The target is probable pectate lyase F from Ditylenchus destructor.

Target sequence: MKMERREDAATFKGDANATYLVTGGGAKNASDKVFQHNGGGTLTIKDFQVIIFGKLYRSCGNCKENSKNLPRKVIIDTIKATGPALEIAGVNYNYGDSATLKNIQISDDVEEICAYYEGNNNGAEPPVKAQFGPTQDGDGTYCIYKKSDIESS

Starting minibinder: VKITSATLKFSGDKVKATLTDENGNTGTKTFDFSDDDDDDGEIELSSSDDDFADNIPPSDGPIVVKLNRFI

Predicted complex (target, then binder):
């Protein structure tokens, strides 16, 4: 792993039609979030490694811009995640967000694969509404994955 | 001009950022995060930044990506 960080590695702020691709390399020691999605649109994370992190992806849970007109999608395709870690993806179910995950390799100390939250637009701490771990299927709407997409090592 | 997509390719301590505008023009810049002497090196991506290749006009569109300093 060549890249290290102490804060968010990147923040995405485009409109609802923006697309982003993050590919190759990796990050470690991201105590909060590696990728934060403050705008809208679709982020794809592919062929990426993450080591010791809070969350790999989080759509902003309390940004002033949050609305049903600014949905966020993440596609996480082919990663190796080495904990300790809280969750790979977090999204807001009330703004049209979703996370789709496939080809996910994890260590034993990655706690959750995906969670969804009730977001707001006023800076308050968003409550978690559901979490889905490595031995569970996602809900199929906000956390889109099957346990067969997850390989523990 | 409006920026419609961004690609971030991570390799070692470098990130290659490619922006694409609404007309299909692209601009590319490589950021080097091997310098560890300052942790406030947050970088914002916009074609209005003169550091991108010259084939994208300056943008006041909505696509912005901040790249934070790495250790």

Every structure and outcome here reflects how a computer model sees the interface, not a laboratory measurement.

## Mutant 1

Problem: The starting binder is the first template, meaning the best design so far. Its loop residue P62 rests against target D15. Would P62G be a step backward for predicted binding?

Solution: No, a step forward, and P62G enters the template. G62 only grazes target K13, and some packing elsewhere disappears, so added contact does not explain the gain. Glycine may let the loop adopt a shape that proline's rigid ring forbids.

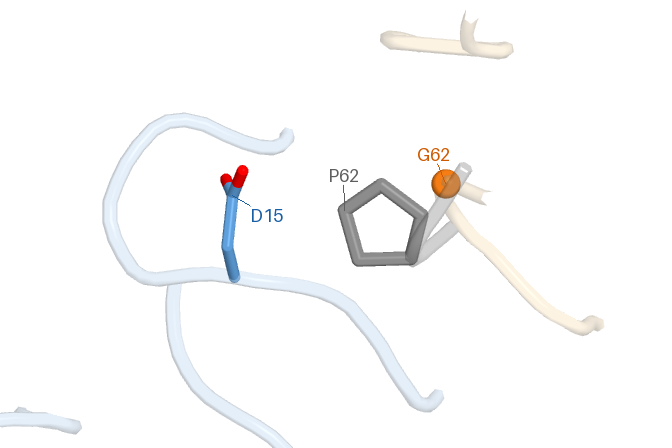
P62G beside target D15, with the old side chain in gray, the new one in orange and target residues in blue. Dashes in these pictures mark polar contacts in a single prediction; the text follows the consensus of the predictions, so the two can differ.

## Mutant 2

Problem: Binder loop residue I56 has no lasting contact with the target. Assuming the I56L mutant were built, would it be expected to beat the template at binding?

Solution: Most likely, yes, and I56L is kept. L56 also stays clear of the target. Moving the side chain's branch away from the backbone may suit the binder's own fold.

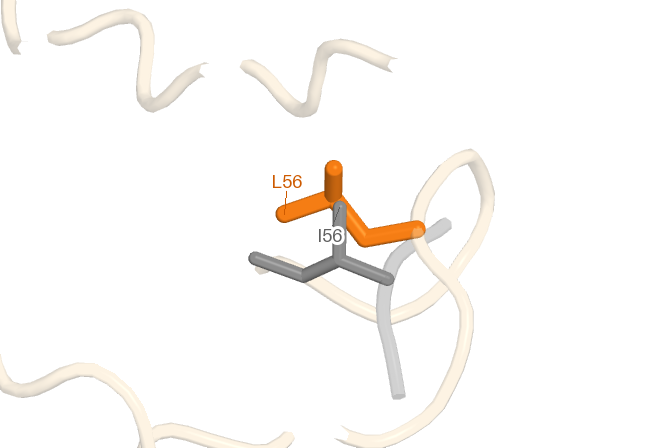
I56L, with no target residue near enough to draw.

## Mutant 3

Problem: Binder T7, in the first strand, lies against target L21. In the tail, F70 packs against target M3, E4 and R5, while R69 brushes target R5 and I71 brushes target E4 and R5. Is the T7V/R69H/F70A/I71Y mutant predicted to bind worse?

Solution: No, about equally, so the template stays. V7, shaped much like threonine, still meets target L21. H69 has no stable partner, A70 skims target E7 and D8, and Y71 settles on target A9. Binder N68 loses its hydrogen bond to the target D8 backbone. The tail seems able to trade contacts at little net cost.

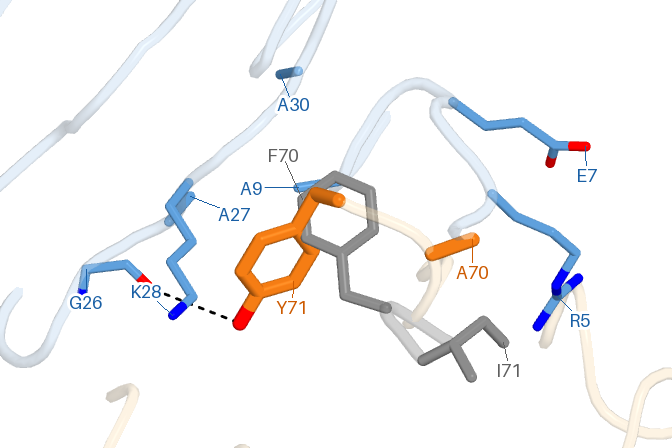
F70A and I71Y, with target residues including R5, E7 and A9.

## Mutant 4

Problem: Binder I63, in the loop before the fifth strand, sits against target G14 and Y20. Would I63V be a step backward?

Solution: Yes, predicted binding worsens, and the mutation is dropped. V63 touches target A18 and Y20. Binder K2 gains a salt bridge and G62 a backbone hydrogen bond, both with target D15, and binder A6 reaches target Y20. These gains leave the decline unexplained, though valine may fill the space beside the aromatic ring less well.

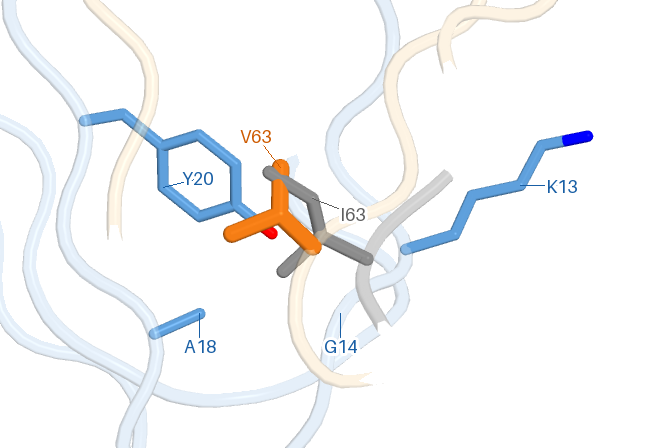
I63V among target K13, G14, A18 and Y20.

## Mutant 5

Problem: Binder S5, in the first strand, contacts target T19. F70 lies on target M3, E4 and R5, with I71 grazing the latter two. If S5T/F70I/I71R were made, would it be expected to outbind the template?

Solution: Probably not; it would fall far short. T5 hydrogen-bonds to target T19, I70 moves to target A9, and R71 finds no lasting partner. Despite some gains elsewhere, binder F10 loses its backbone hydrogen bond to target T23. Looser strand pairing may contribute, but no single mutation can be blamed.

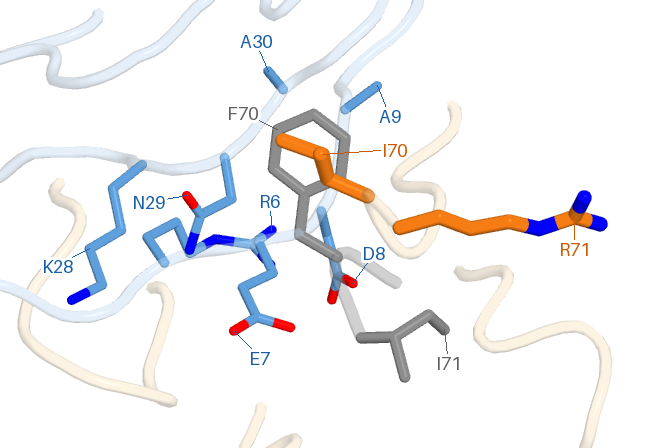
F70I and I71R, with the old binder overlaid on the new pose and target residues including E7, D8 and A9.

## Mutant 6

Problem: In the binder's first strand, L8 packs against target F12 and V22, and F10 against target M3, V22, F35 and F48. Their backbones pair with target L21, T23 and G25. Binder I63 meets target G14 and Y20, and I71 brushes target E4 and R5. Is L8I/F10Q/I63L/I71T going to bind worse in the model?

Solution: Yes, far worse, and no reliable pose emerges. A plausible cause is polar glutamine replacing a ring in a hydrophobic patch, though the other mutations may matter too.

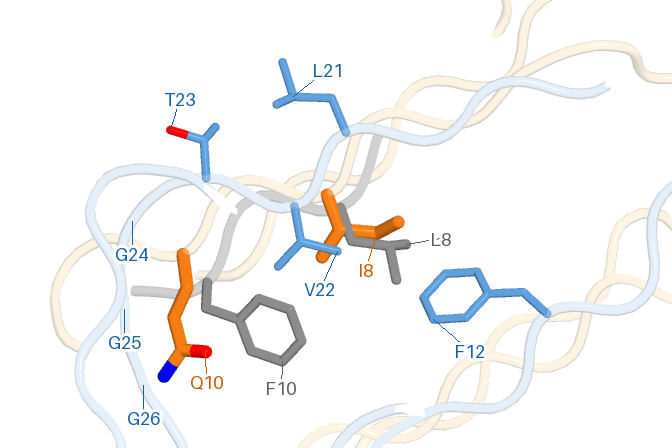
F10Q and L8I, with target F12 and the stretch from L21 to G26.

## Mutant 7

Problem: Binder K9 lies against target T23, and K66 makes a backbone hydrogen bond with target T11. In a binder loop, G12 grazes target K2 and D13 presses against it. Would K9T/G12K/D13S/K66R set predicted binding back?

Solution: Yes, it worsens. R66 keeps the backbone bond and binder F10 adds packing on target G25, but the shorter T9 hardly reaches target T23, and K12 and S13 have no stable contacts. Removing a negative charge and adding a positive one near target K2 may be unfavorable.

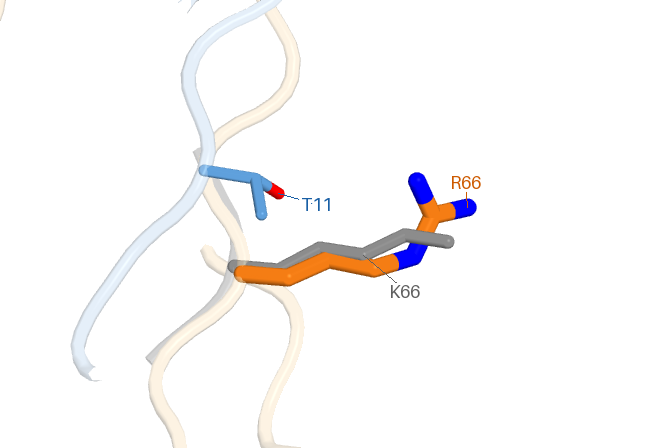
K66R beside target T11.

## Mutant 8

Problem: Binder L8 covers target F12 and V22 while pairing with the backbone of target L21 and T23. Binder R69, F70 and I71 lie along target M3 to R5, with only F70 packed closely. Assuming L8E/R69D/F70Y/I71H were built, would it be expected to beat the template?

Solution: Probably not; it would trail by a wide margin, and the model cannot place it with confidence. Burying glutamate's charge against nonpolar side chains is a likely cost, although the tail mutations cannot be ruled out.

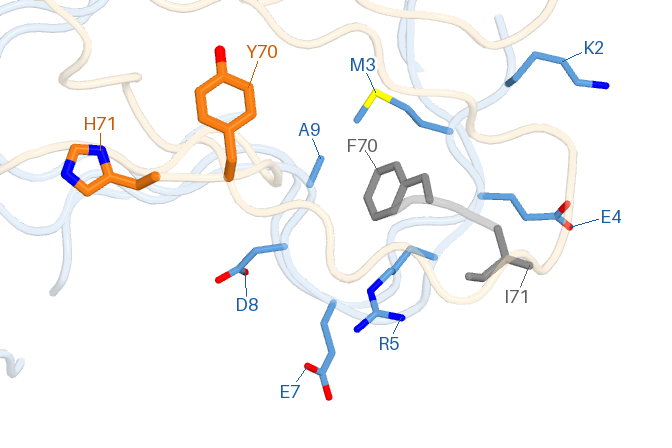
F70Y and I71H, overlaid on the earlier pose, with target residues including M3, E4 and R5.

## Mutant 9

Problem: Binder S5 touches target T19, while L8 and F10 cover the hydrophobic patch around target V22. Binder N68 hydrogen-bonds to the backbone of target D8 and A9. Is S5L/L8Y/F10L/N68R predicted to bind worse?

Solution: Yes, much worse, with no trustworthy pose. Tyrosine may crowd position 8 while leucine underfills position 10, but these mutations are not tested separately.

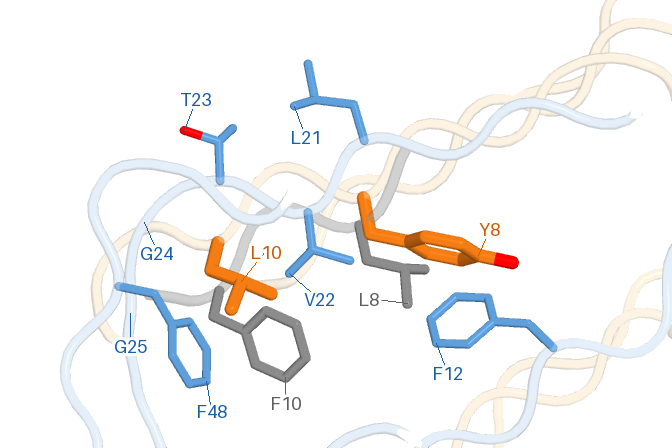
F10L and L8Y, with target residues including F12, V22 and F48.

## Mutant 10

Problem: Binder G12 grazes target K2, I63 rests on target G14 and Y20, and L67, in the fifth strand, skims target A9 and A10. Binder N68 bonds to the backbone of target D8 and A9. Would G12N/I63V/L67I/N68E be a step backward?

Solution: Yes, predicted binding worsens sharply, and the pose moves. N12 has no stable contact, V63 retains target Y20, and I67 skims the same alanines. E68 keeps the bond to target A9 but not D8. New contacts with target K13 and D15 do not compensate. I63V is unfavorable alone, and glutamate near target E7 and D8 may add repulsion.

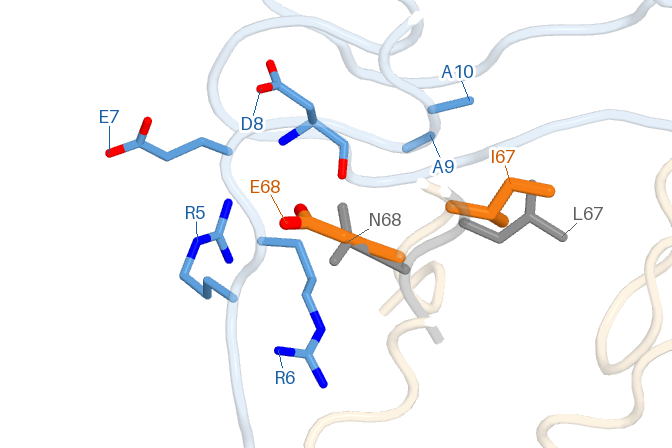
N68E and L67I, with target R5 through A10.

## Mutant 11

Problem: Binder L8 sits against target F12 and V22. In the fifth strand, V64 pairs with the backbone of target K13, and L67 brushes target A9 and A10. If built, would L8F/V64I/L67M be expected to bind better than the template?

Solution: Probably not; it would fall well short, and its placement is uncertain. All these side chains stay nonpolar, so shape may be the trouble. Isoleucine, glutamate, tyrosine and phenylalanine at position 8 all accompany large declines, hinting at a close fit for leucine, though none is tested alone.

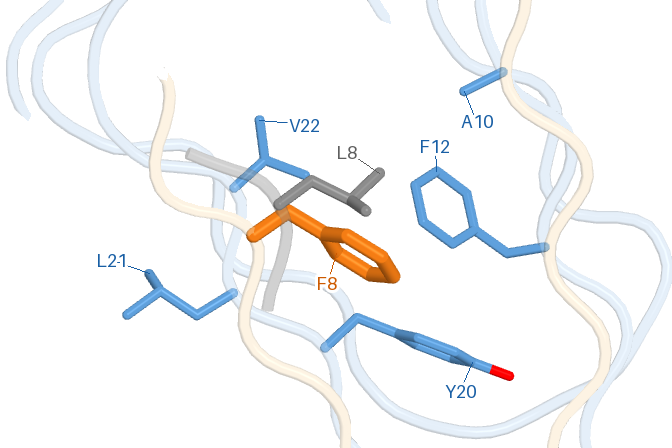
L8F, with target residues including F12, Y20 and V22.

## Mutant 12

Problem: Binder A6 pairs with the backbone of target T19 and L21, and K66 with that of target T11. Binder F10 packs against target M3, V22, F35 and F48, and F70 against target M3, E4 and R5. Is A6Y/F10L/K66H/F70Y going to bind worse in the model?

Solution: Yes, far worse, without a dependable pose. L8 is intact here, so losing the F10 ring is a suspect, as is forcing tyrosine into alanine's small space.

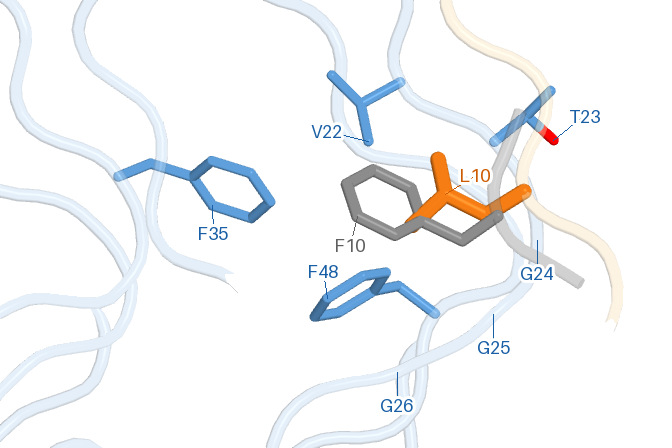
F10L, with target residues including V22, F35 and F48.

## Mutant 13

Problem: Binder S5 contacts target T19, D13 lies against target K2, and I71 grazes target E4 and R5. Would S5D/D13Y/I71F be a step backward for predicted binding?

Solution: Yes, a large one. D5 hydrogen-bonds to target T19, Y13 merely brushes target M1, and F71 rests on target A27. As in mutant 7, losing the aspartate beside target K2 may hurt, but the contacts do not account for so large a drop.

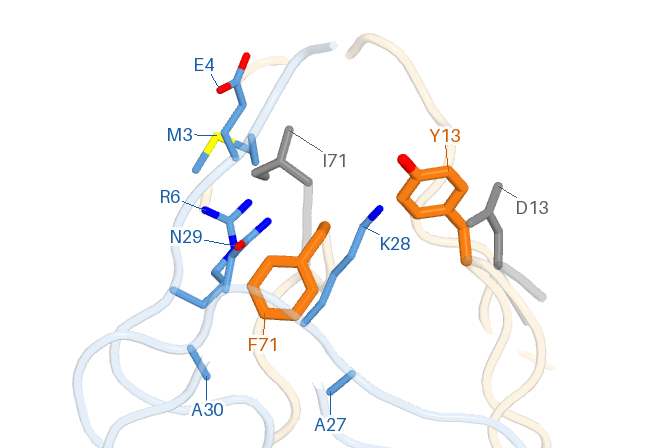
I71F and D13Y, with target residues including M3, E4 and A27.

## Mutant 14

Problem: Binder T28 in the third strand, D39 in a loop and L45 in the fourth strand make no lasting target contact. Assuming T28S/D39S/L45V were built, would it be expected to beat the template?

Solution: Most likely, yes, and all three are carried forward. The new residues also stay off the target. Binder I63 trades target G14 for A18, while F10 loses its backbone bond to target G25 and its packing on target F48. These changes do not explain the gain, which may arise within the binder's fold.

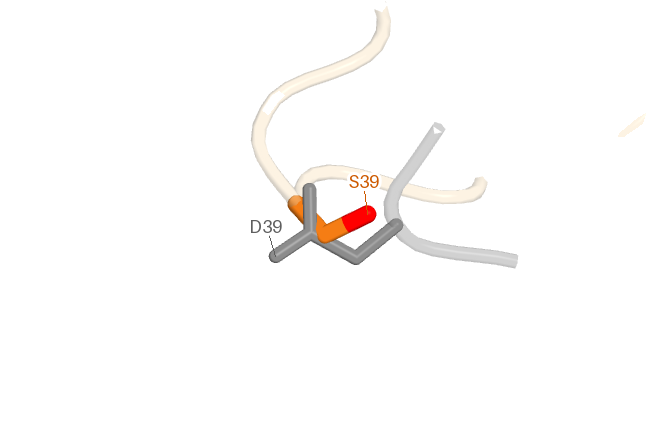
D39S, with no target residue close enough to show.

## Mutant 15

Problem: Binder D21 and G27, in the second and third strands, and loop residues D38 and G61 have no stable target contacts. Is D21N/G27A/D38Y/G61E predicted to bind worse?

Solution: No, better, and all four join the template. None forms a lasting contact. Replacing glycines could stiffen the binder, and removing aspartates could ease repulsion within this acidic protein, but the credit belongs to the group.

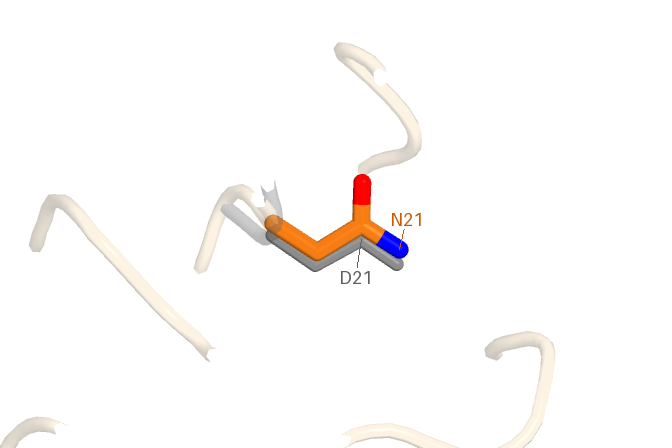
D21N, with no target residue within drawing range.

## Mutant 16

Problem: Binder I43, in the fourth strand, stays clear of the target. Binder G62 now skims target K13, G14 and D15, and I71 rests on target M3. Would I43V/G62P/I71V be a step backward?

Solution: Yes, predicted binding worsens, so the template stands. V43 remains off the target, P62 only grazes target K13, and V71 moves to target R6. Added packing by binder A6 and F10 does not compensate. Restoring proline is a likely contributor, since P62G alone is favorable.

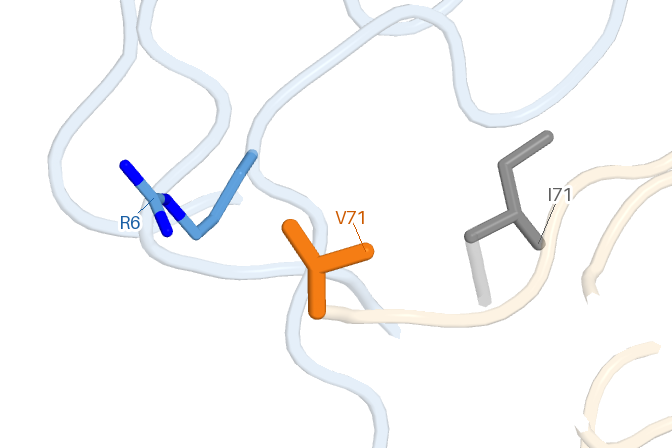
I71V beside target R6, with the old binder overlaid on the new pose.

## What the predictions favor

The best design overall is mutant 15, carrying D21N, G27A, T28S, D38Y, D39S, L45V, I56L, G61E and P62G. It is predicted to bind far better than the starting binder, with a confidently modelled interface.

Final sequence: VKITSATLKFSGDKVKATLTNENGNTASKTFDFSDDDYSDGEIEVSSSDDDFADNLPPSDEGIVVKLNRFI

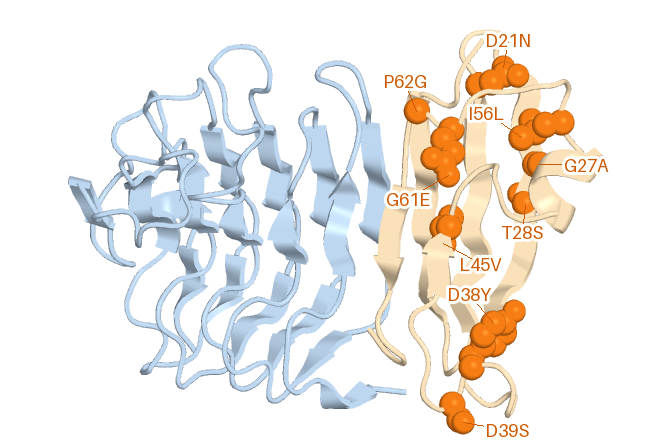
The final complex, with the target pale blue, the binder pale orange and side chains that differ from the start as orange spheres.

The predictions favor a binder that pairs with two target strands through backbone hydrogen bonds. Binder T4, A6, L8 and F10 run along target T19 to T23, while binder V64, K66 and N68 follow target K13, T11 and A9. Binder K2 adds a salt bridge to target D15.

Nonpolar side chains complete the interface: binder L8 and F10 against target V22, I63 against target A18 and Y20, and V65 against target F12 and Y20. The clearest preferences are glycine over proline at 62, isoleucine over valine at 63, and leucine over isoleucine at 56, away from the target.

Evidence from combined mutations also favors keeping leucine at 8, phenylalanine at 10, serine at 5 and aspartate at 13. Polar, charged or differently shaped residues at 8 and 10 look especially risky. The tail tolerates some change, but no mutant altering it improves predicted binding. The gains come from leaving the pairing strands intact and adjusting residues that touch the target little or not at all.